User: My target is a bacterial Immunity protein 63 domain-containing protein: MNREELKQKLEELNVYPGFYSLNGELLPDRIVLNHNYDKWEVFYFDERGNRDSEKTFSSENDACNYIYRYFIRQKGI

My starting antibody Fv is: VH: EVQLVQSGAEVKKPGSSVKVSCKASGYTSTLLYLHWVRQAPGQGLEWIGEIDSYIGKTKYNQKFKDRATLTVDKSTSTAYMELSSLRSEDTAVYYCARRLGGPFSYGLAVWGQGTLVTVSS VL: DIQMTQSPSSVSASVGDRVTITCKASQSISNDLAWYQQKPGKSPKLLIYKGSNLESGVPSRFSDSGSGTDFTLTISSLQPEDFATYFCQQWYDYTLTFGGGTKVEIK

This is the structural model for those sequences.
């Protein structure tokens, strides 16, 4: 799964777009997906500017699947 | 720790406009997902809209889309709701509120004290 | 728009009674529901969000059940301070829609 496919899947789950930033942009109160050299970082960026619950992946596919499963759990599916 | 303090009660004539303020105390990003909700006397709650102050994006209830304007002044941590072309049925208490932090819900955990707007001739 | 139909519109009950309030959505909203308590002259107070998460300081006698379209708020043993109006609220479609409210009166 790439970022375009992830975006489509999150829209199908009716996840509010304000809950995520898939382009690395550091927006508060969102799950952020960032591509940093050869790594894919996933974290919650809080209102104080802290990165919380950070995970690092070697591929876009693994990072995107992590985010998708994260929101599935939050939706109670 | 986060508080939302609204401007005082207002009496308006039909056809005029009102601008209600909502000032946040504490962390400046507390206005990030600020909502406006009103309640007519003896009635239920009605959502007017929301503003995301970081990206400047607003969303309105279609009922209010043509008459309501939501803005934020980040320098003063103050949000505004302006409602134009007032009618008697716009008489209500107007609340600002914000959701819990984190991407999990739209439960409105922090509410302002409310601002009574009375529209009468 | 997603409509929220709340029932009953009012209930009269005694201290110690079990009180049940229902909310029905016009379509599935998954678990995207919150419950509020409002006392006269006061702002609404968040009780429960996203199905079963009690807001801080909310007594454990308040509980929620349901998913999809049918949701229930239960007060297991009514107390004098529970006299209030209760609202449900959905957020599934990126808008907020409230139920019409249920006024709980203590006999």
């Amino acid at each position: 799964m790439n970022r375009e496919e992830l975006k489509q899947k999150l829209e199908e789950l009716n996840v509010y777009p304000g809950f995520y930033s898939l382009n690395g942009e550091l927006l508060p109160d969102r799950i952020v997906l960032n591509h940093n050299y050869d790594k894919w970082e996933v974290f919650y960026f809080d209102e104080r500017g802290n990165r919380d619950s950070e995970k690092t992946f070697s591929s876009e596919n693994d990072a995107c699947n992590y985010i998708y499963r994260y929101f599935i759990r939050q939706k109670g599916i | 720790e986060v508080q939302l303090v609204q401007s005082g009660a207002e009496v308006k004539k039909p056809g005029s406009s009102v601008k209600v303020s909502c000032k946040a105390s504490g962390y400046t990003s507390t206005l990030l997902y600020l909502h406006w909700v009103r309640q007519a006397p003896g009635q239920g709650l009605e959502w007017i809209g929301e503003i995301d102050s970081y990206i400047g994006k607003t969303k309105y209830n279609q009922k209010f889309k043509d008459r309501a304007t939501l803005t934020v002044d980040k320098s003063t941590s103050t949000a505004y709701m302006e409602l134009s072309s007032l009618r008697s049925e716009d008489t209500a208490v107007y609340y600002c509120a914000r959701r819990l932090g984190g991407p999990f819900s739209y439960g409105l955990a922090v509410w302002g004290q409310g601002t009574l707007v009375t529209v009468s001739s | 728009d997603i409509q929220m139909t709340q029932s009953p519109s009012s209930v009269s009950a005694s201290v110690g009674d079990r009180v049940t309030i229902t909310c029905k959505a016009s379509q599935s909203i998954s678990n995207d529901l919150a419950w509020y308590q409002q006392k006269p002259g006061k702002s609404p107070k968040l009780l429960i969000y996203k199905g079963s998460n009690l807001e801080s300081g909310v007594p454990s006698r308040f509980s929620d059940s349901g998913s999809g379209t049918d949701f229930t708020l239960t007060i297991s043993s009514l107390q004098p301070e529970d006299f209030a109006t209760y609202f449900c609220q959905q957020w599934y479609d990126y808008t907020l829609t409230f139920g019409g409210g249920t006024k709980v009166e203590i006999k």

How does it sit?

Advisor: The structures and binding effects here all come from computation, not measurement. Numbering runs sequentially along each chain; binder residues carry VH or VL, and unlabelled residues are the target's.

VH D52, VH R98, VH R99 and VL D32 form salt bridges with R30, E47, D29 and K75, respectively. VH Y33, VH E50, VH Y106 and VL Y94 surround Y16, while the tip of CDR-H3 meets Y44, Y70 and Q74.

User: Could VH Y33F with VH I55T boost binding?

Advisor: Yes, predicted binding improves, and this becomes the incumbent. Losing its hydroxyl, VH 33 trades a hydrogen bond to R30 for packing against G18 and R30, and still touches Y16. VH 55 loses a glancing contact with L27. The patch beside Y16 may prefer a nonpolar partner, though neither swap is isolated.

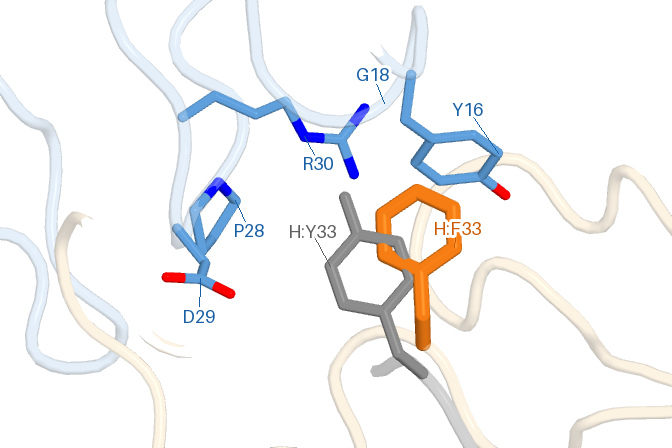
VH Y33F, old side chain gray and new orange, with target Y16, G18, P28, D29 and R30 in blue. The close-ups each come from a single predicted structure, whose polar contacts are dashed; only those that persist from model to model count as bonds in the text.

User: Evaluate the effect of VH Y54K with VL Y92N.

Advisor: Predicted affinity decreases sharply. In the incumbent, VH Y54 rests on L27 and P28, and the VL Y92 backbone hydrogen-bonds to N14. Lysine may suit that nonpolar surface poorly, but the variant has no reliable modelled position, so its contacts are unknown.

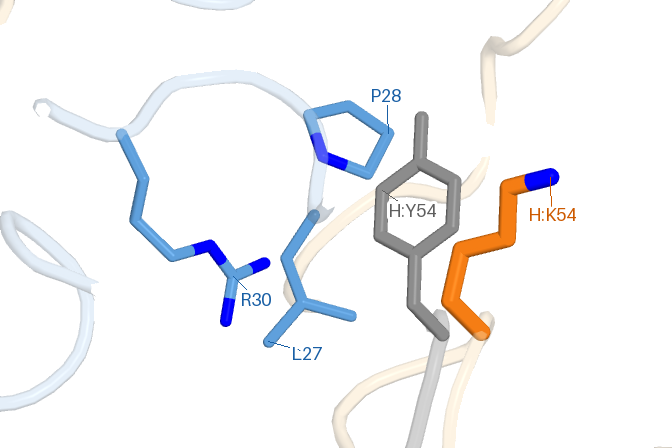
VH Y54K with target L27, P28 and R30.

User: What would you expect from VH Y27H with VL Y92D?

Advisor: Expect weaker binding, likely. VL D92 keeps the backbone bond to N14 and adds a salt bridge to K75, but VH H27 loses the tyrosine's hydrogen bond and packing with R48. That loss may outweigh the new charge pair.

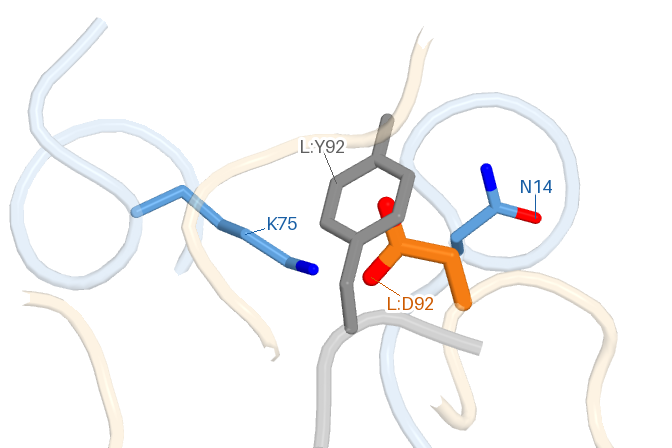
VL Y92D with target N14 and K75.

User: Is VH Y54L with VH Y106K worth pursuing?

Advisor: No, it is predicted to bind far worse. The swaps remove one ring from L27 and P28, and another, VH Y106, that lies against F19 and hydrogen-bonds to Q74. A charge beside F19 could be costly, but the variant cannot be placed with enough certainty to tell.

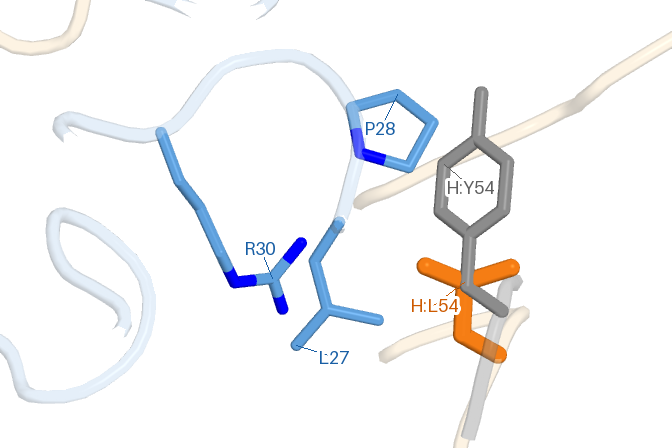
VH Y54L with target L27, P28 and R30.

User: Does VH F33L with VH G102H leave affinity intact?

Advisor: No, computed affinity drops steeply. VH L33 keeps Y16 but loses G18 and R30. The VH G102 backbone hydrogen-bonds to D29 and Y44, which histidine only grazes. Neighbouring residues pick up bonds to both, yet VH L32 leaves E47 and VH Y106 loses its Q74 bond. Replacing glycine may distort the loop.

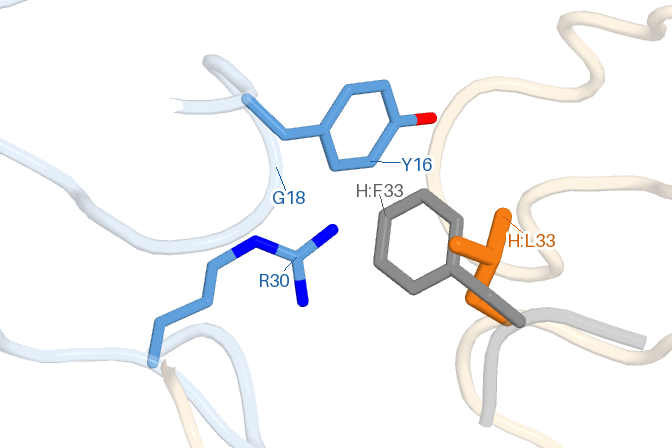
VH F33L with target Y16, G18 and R30.

User: Could VH G102F with VH P103T strengthen binding?

Advisor: No, it is predicted to reduce binding. VH F102 lies against Y44 and target D52, keeping the backbone bond to Y44 but not to D29. Threonine gives up proline's packing on Y44. VH F104 shifts from Q74 toward F19, I31 and Y44, and VH Y106 loses its Q74 bond. The added packing apparently cannot repay the rearrangement.

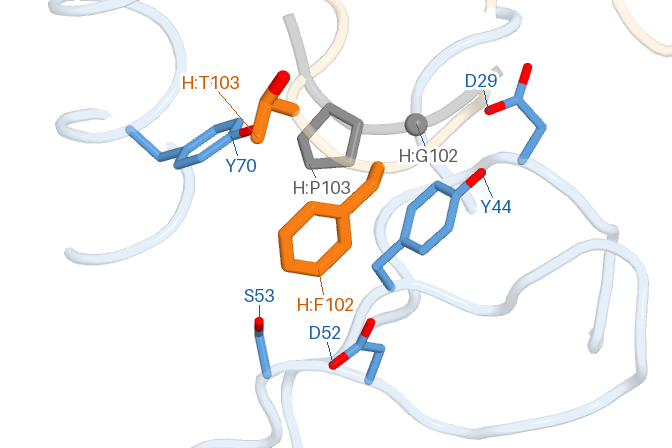
VH G102F and VH P103T with target D29, Y44, D52, S53 and Y70.

User: Evaluate VH T30R with VL S30D.

Advisor: Modelled affinity decreases. VH T30 hydrogen-bonds to E47; arginine instead bonds to that residue's backbone and leans against it. VL D30 loses serine's faint touch on K75. Both new charges complement the target on paper, but neither forms a salt bridge.

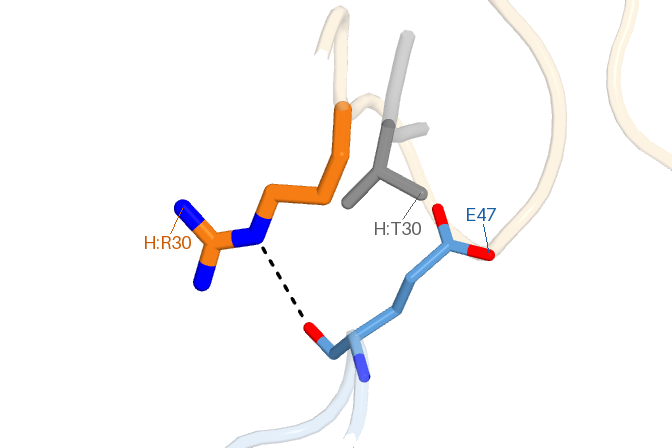
VH T30R with target E47.

User: What would you expect from VH L100K with VL Y94H?

Advisor: Expect stronger binding, probably, so both swaps join the incumbent. VH 100 only brushes E47 before and after. VL H94 keeps the bond to the N14 backbone and packing on N14 and Y16, loses the backbone bonds to V15 and Y16, and packs against P17 instead of V15. Lysine might favor the acidic surroundings, but the contacts do not clearly explain the gain.

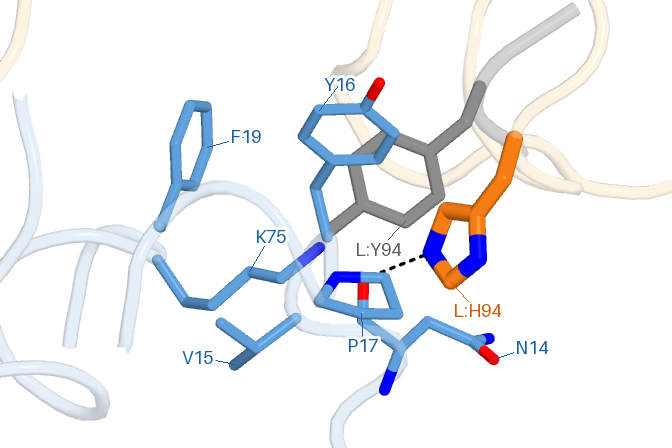
VL Y94H with target N14, V15, Y16, P17, F19 and K75.

User: Is VH T28R with VH F104W worth pursuing?

Advisor: Not for binding, which is predicted to stay about level, so the incumbent stands. VH R28 retains packing on R48 and adds a bond to its backbone. VH W104 reaches R73 as well as Y70 and Q74. These extra contacts bring no evident benefit.

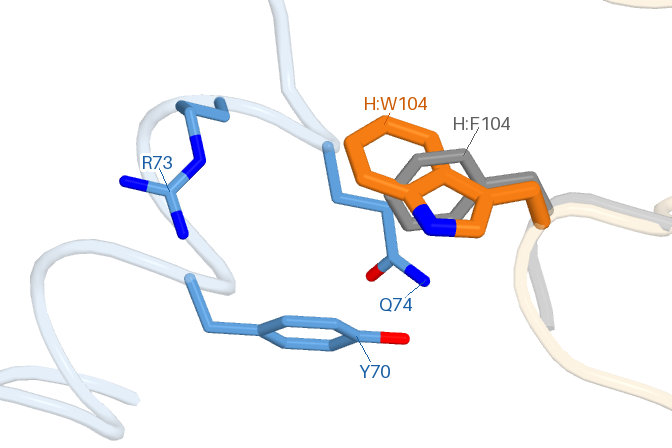
VH F104W with target Y70, R73 and Q74.

User: Does VH F33I leave affinity intact?

Advisor: Predicted affinity actually increases, making this the incumbent. Isoleucine keeps the packing on Y16 and G18 and gives up R30. This trial isolates one swap, so the ring appears dispensable. A compact, beta-branched side chain may fit better beside Y16.

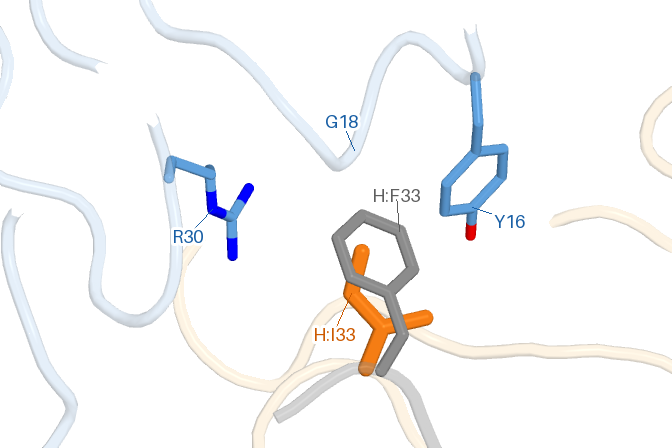
VH F33I with target Y16, G18 and R30.

User: Could VH G101W with VL H94L boost binding?

Advisor: No, expected binding falls heavily. Where glycine skims D29, Y44 and E47, tryptophan presses against P28, D29, D46 and E47. VH R99 gains a bond to the D29 backbone, but E47 loses its VH R98 salt bridge and VH L32 packing, and VH T55 slips off L27, suggesting crowding. VL L94 retains Y16 and P17, but its nonpolar side chain cannot hydrogen-bond to N14.

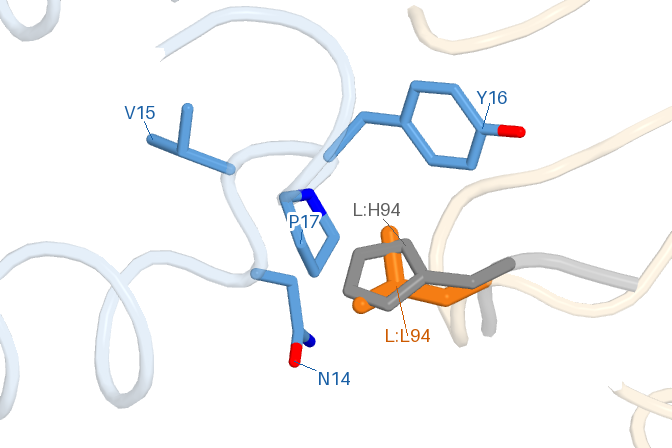
VL H94L with target N14, V15, Y16 and P17.

User: Evaluate the effect of VH F104V.

Advisor: There is no discernible effect on predicted affinity, and the incumbent stays. Phenylalanine lies against Y70 and Q74, whereas the smaller valine hardly reaches Q74. That packing seems to contribute little, consistent with the level result of the trial containing VH F104W.

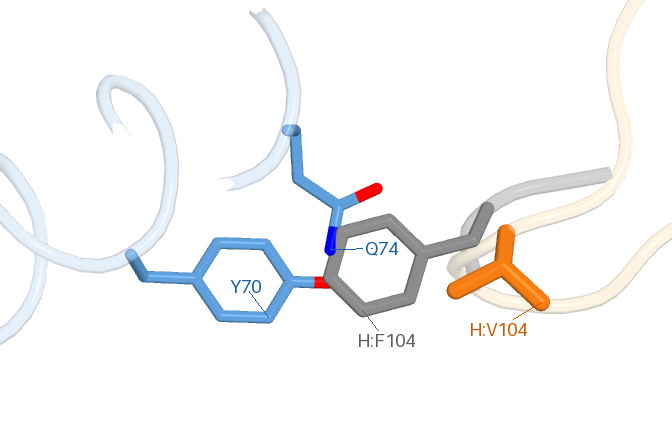
VH F104V with target Y70 and Q74.

User: What would you expect from VH R99N with VL D32E?

Advisor: Expect weaker binding, likely. Short, neutral VH N99 replaces the D29 salt bridge with a hydrogen bond and loses the packing on F19. VL E32 preserves the K75 salt bridge and adds packing there, while VL H94 exchanges its P17 contact for a bond to the Y16 backbone. Losing arginine seems the likelier cause, though it is not tested alone.

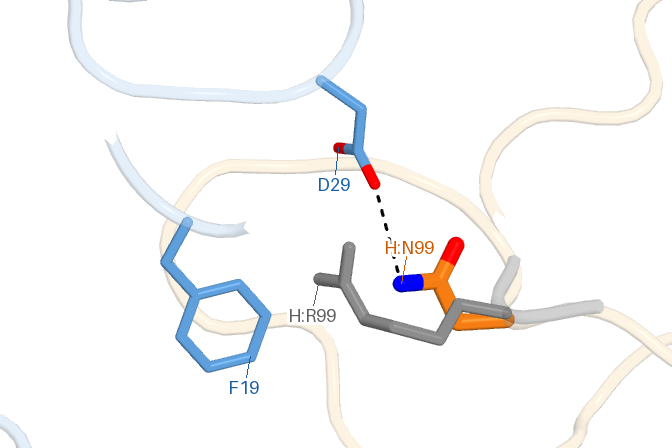
VH R99N with target F19 and D29.

User: Is VH T55D with VH K57E worth pursuing?

Advisor: No, modelled binding is much worse. In the incumbent, VH T55 rests on L27; aspartate loses that contact, and VH I33 parts from G18. VH 57 has no lasting contact either way. The more negative CDR-H2 may be repelled by nearby E25, since the lost contacts alone hardly explain so large a drop.

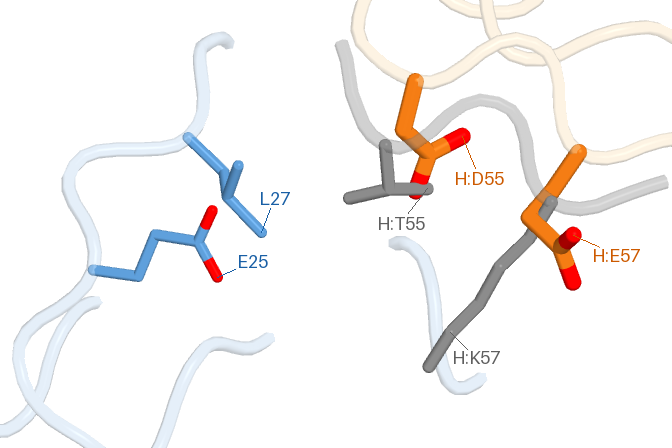
VH T55D and VH K57E with target E25 and L27.

User: Does VH G101Y leave affinity intact?

Advisor: No, predicted affinity drops sharply. Glycine's light touches on D29, Y44 and E47 give way to tyrosine packing on E47, which loses its contact with VH L32. Together with the trial containing VH G101W, this suggests the loop needs glycine's small size or backbone freedom here.

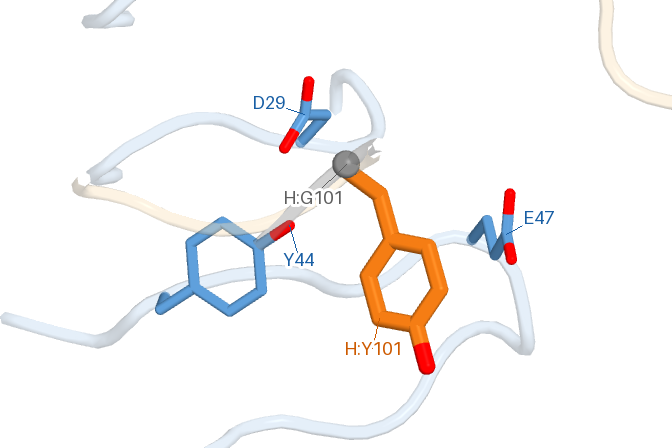
VH G101Y with target D29, Y44 and E47.

User: Which design comes out best?

Advisor: The incumbent, carrying VH Y33I, VH I55T, VH L100K and VL Y94H, has a confidently modelled interface and is predicted to bind far better than the start. Its sequence is: VH: EVQLVQSGAEVKKPGSSVKVSCKASGYTSTLLILHWVRQAPGQGLEWIGEIDSYTGKTKYNQKFKDRATLTVDKSTSTAYMELSSLRSEDTAVYYCARRKGGPFSYGLAVWGQGTLVTVSS VL: DIQMTQSPSSVSASVGDRVTITCKASQSISNDLAWYQQKPGKSPKLLIYKGSNLESGVPSRFSDSGSGTDFTLTISSLQPEDFATYFCQQWYDHTLTFGGGTKVEIK

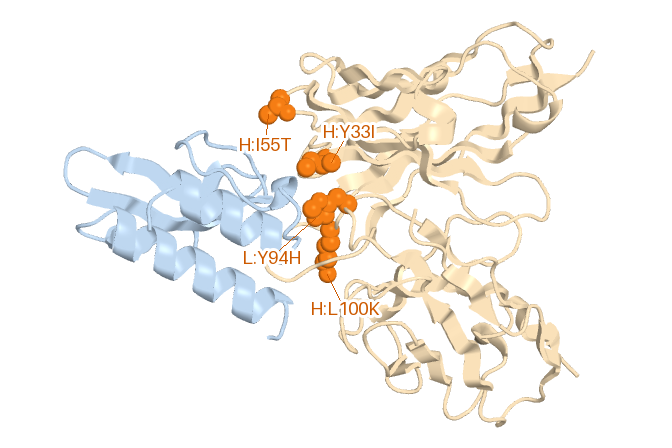
The whole final complex, target pale blue and binder pale orange, with side chains that differ from the start as orange spheres.

User: What does this target want from a binder?

Advisor: The predictions favor surrounding Y16 with a compact nonpolar isoleucine at VH 33, a hydrogen-bonding VH E50, and a polar ring at VL 94 that also bonds to N14. Of the retained swaps, only isoleucine improves the design in a trial of its own; VH T55, VH K100 and VL H94 each arrive with another swap.

They also favor keeping VH R98 and VH R99 against E47 and D29, VH D52 and VL D32 against R30 and K75, and the tyrosines at VH 27, VH 54 and VH 106, though this rests on contacts and paired swaps. VH 104 tolerates different nonpolar sizes. The clearest thing to avoid is bulk at VH 101. Paired trials also argue against bulk at VH 102 and added acids at VH 55 and VH 57.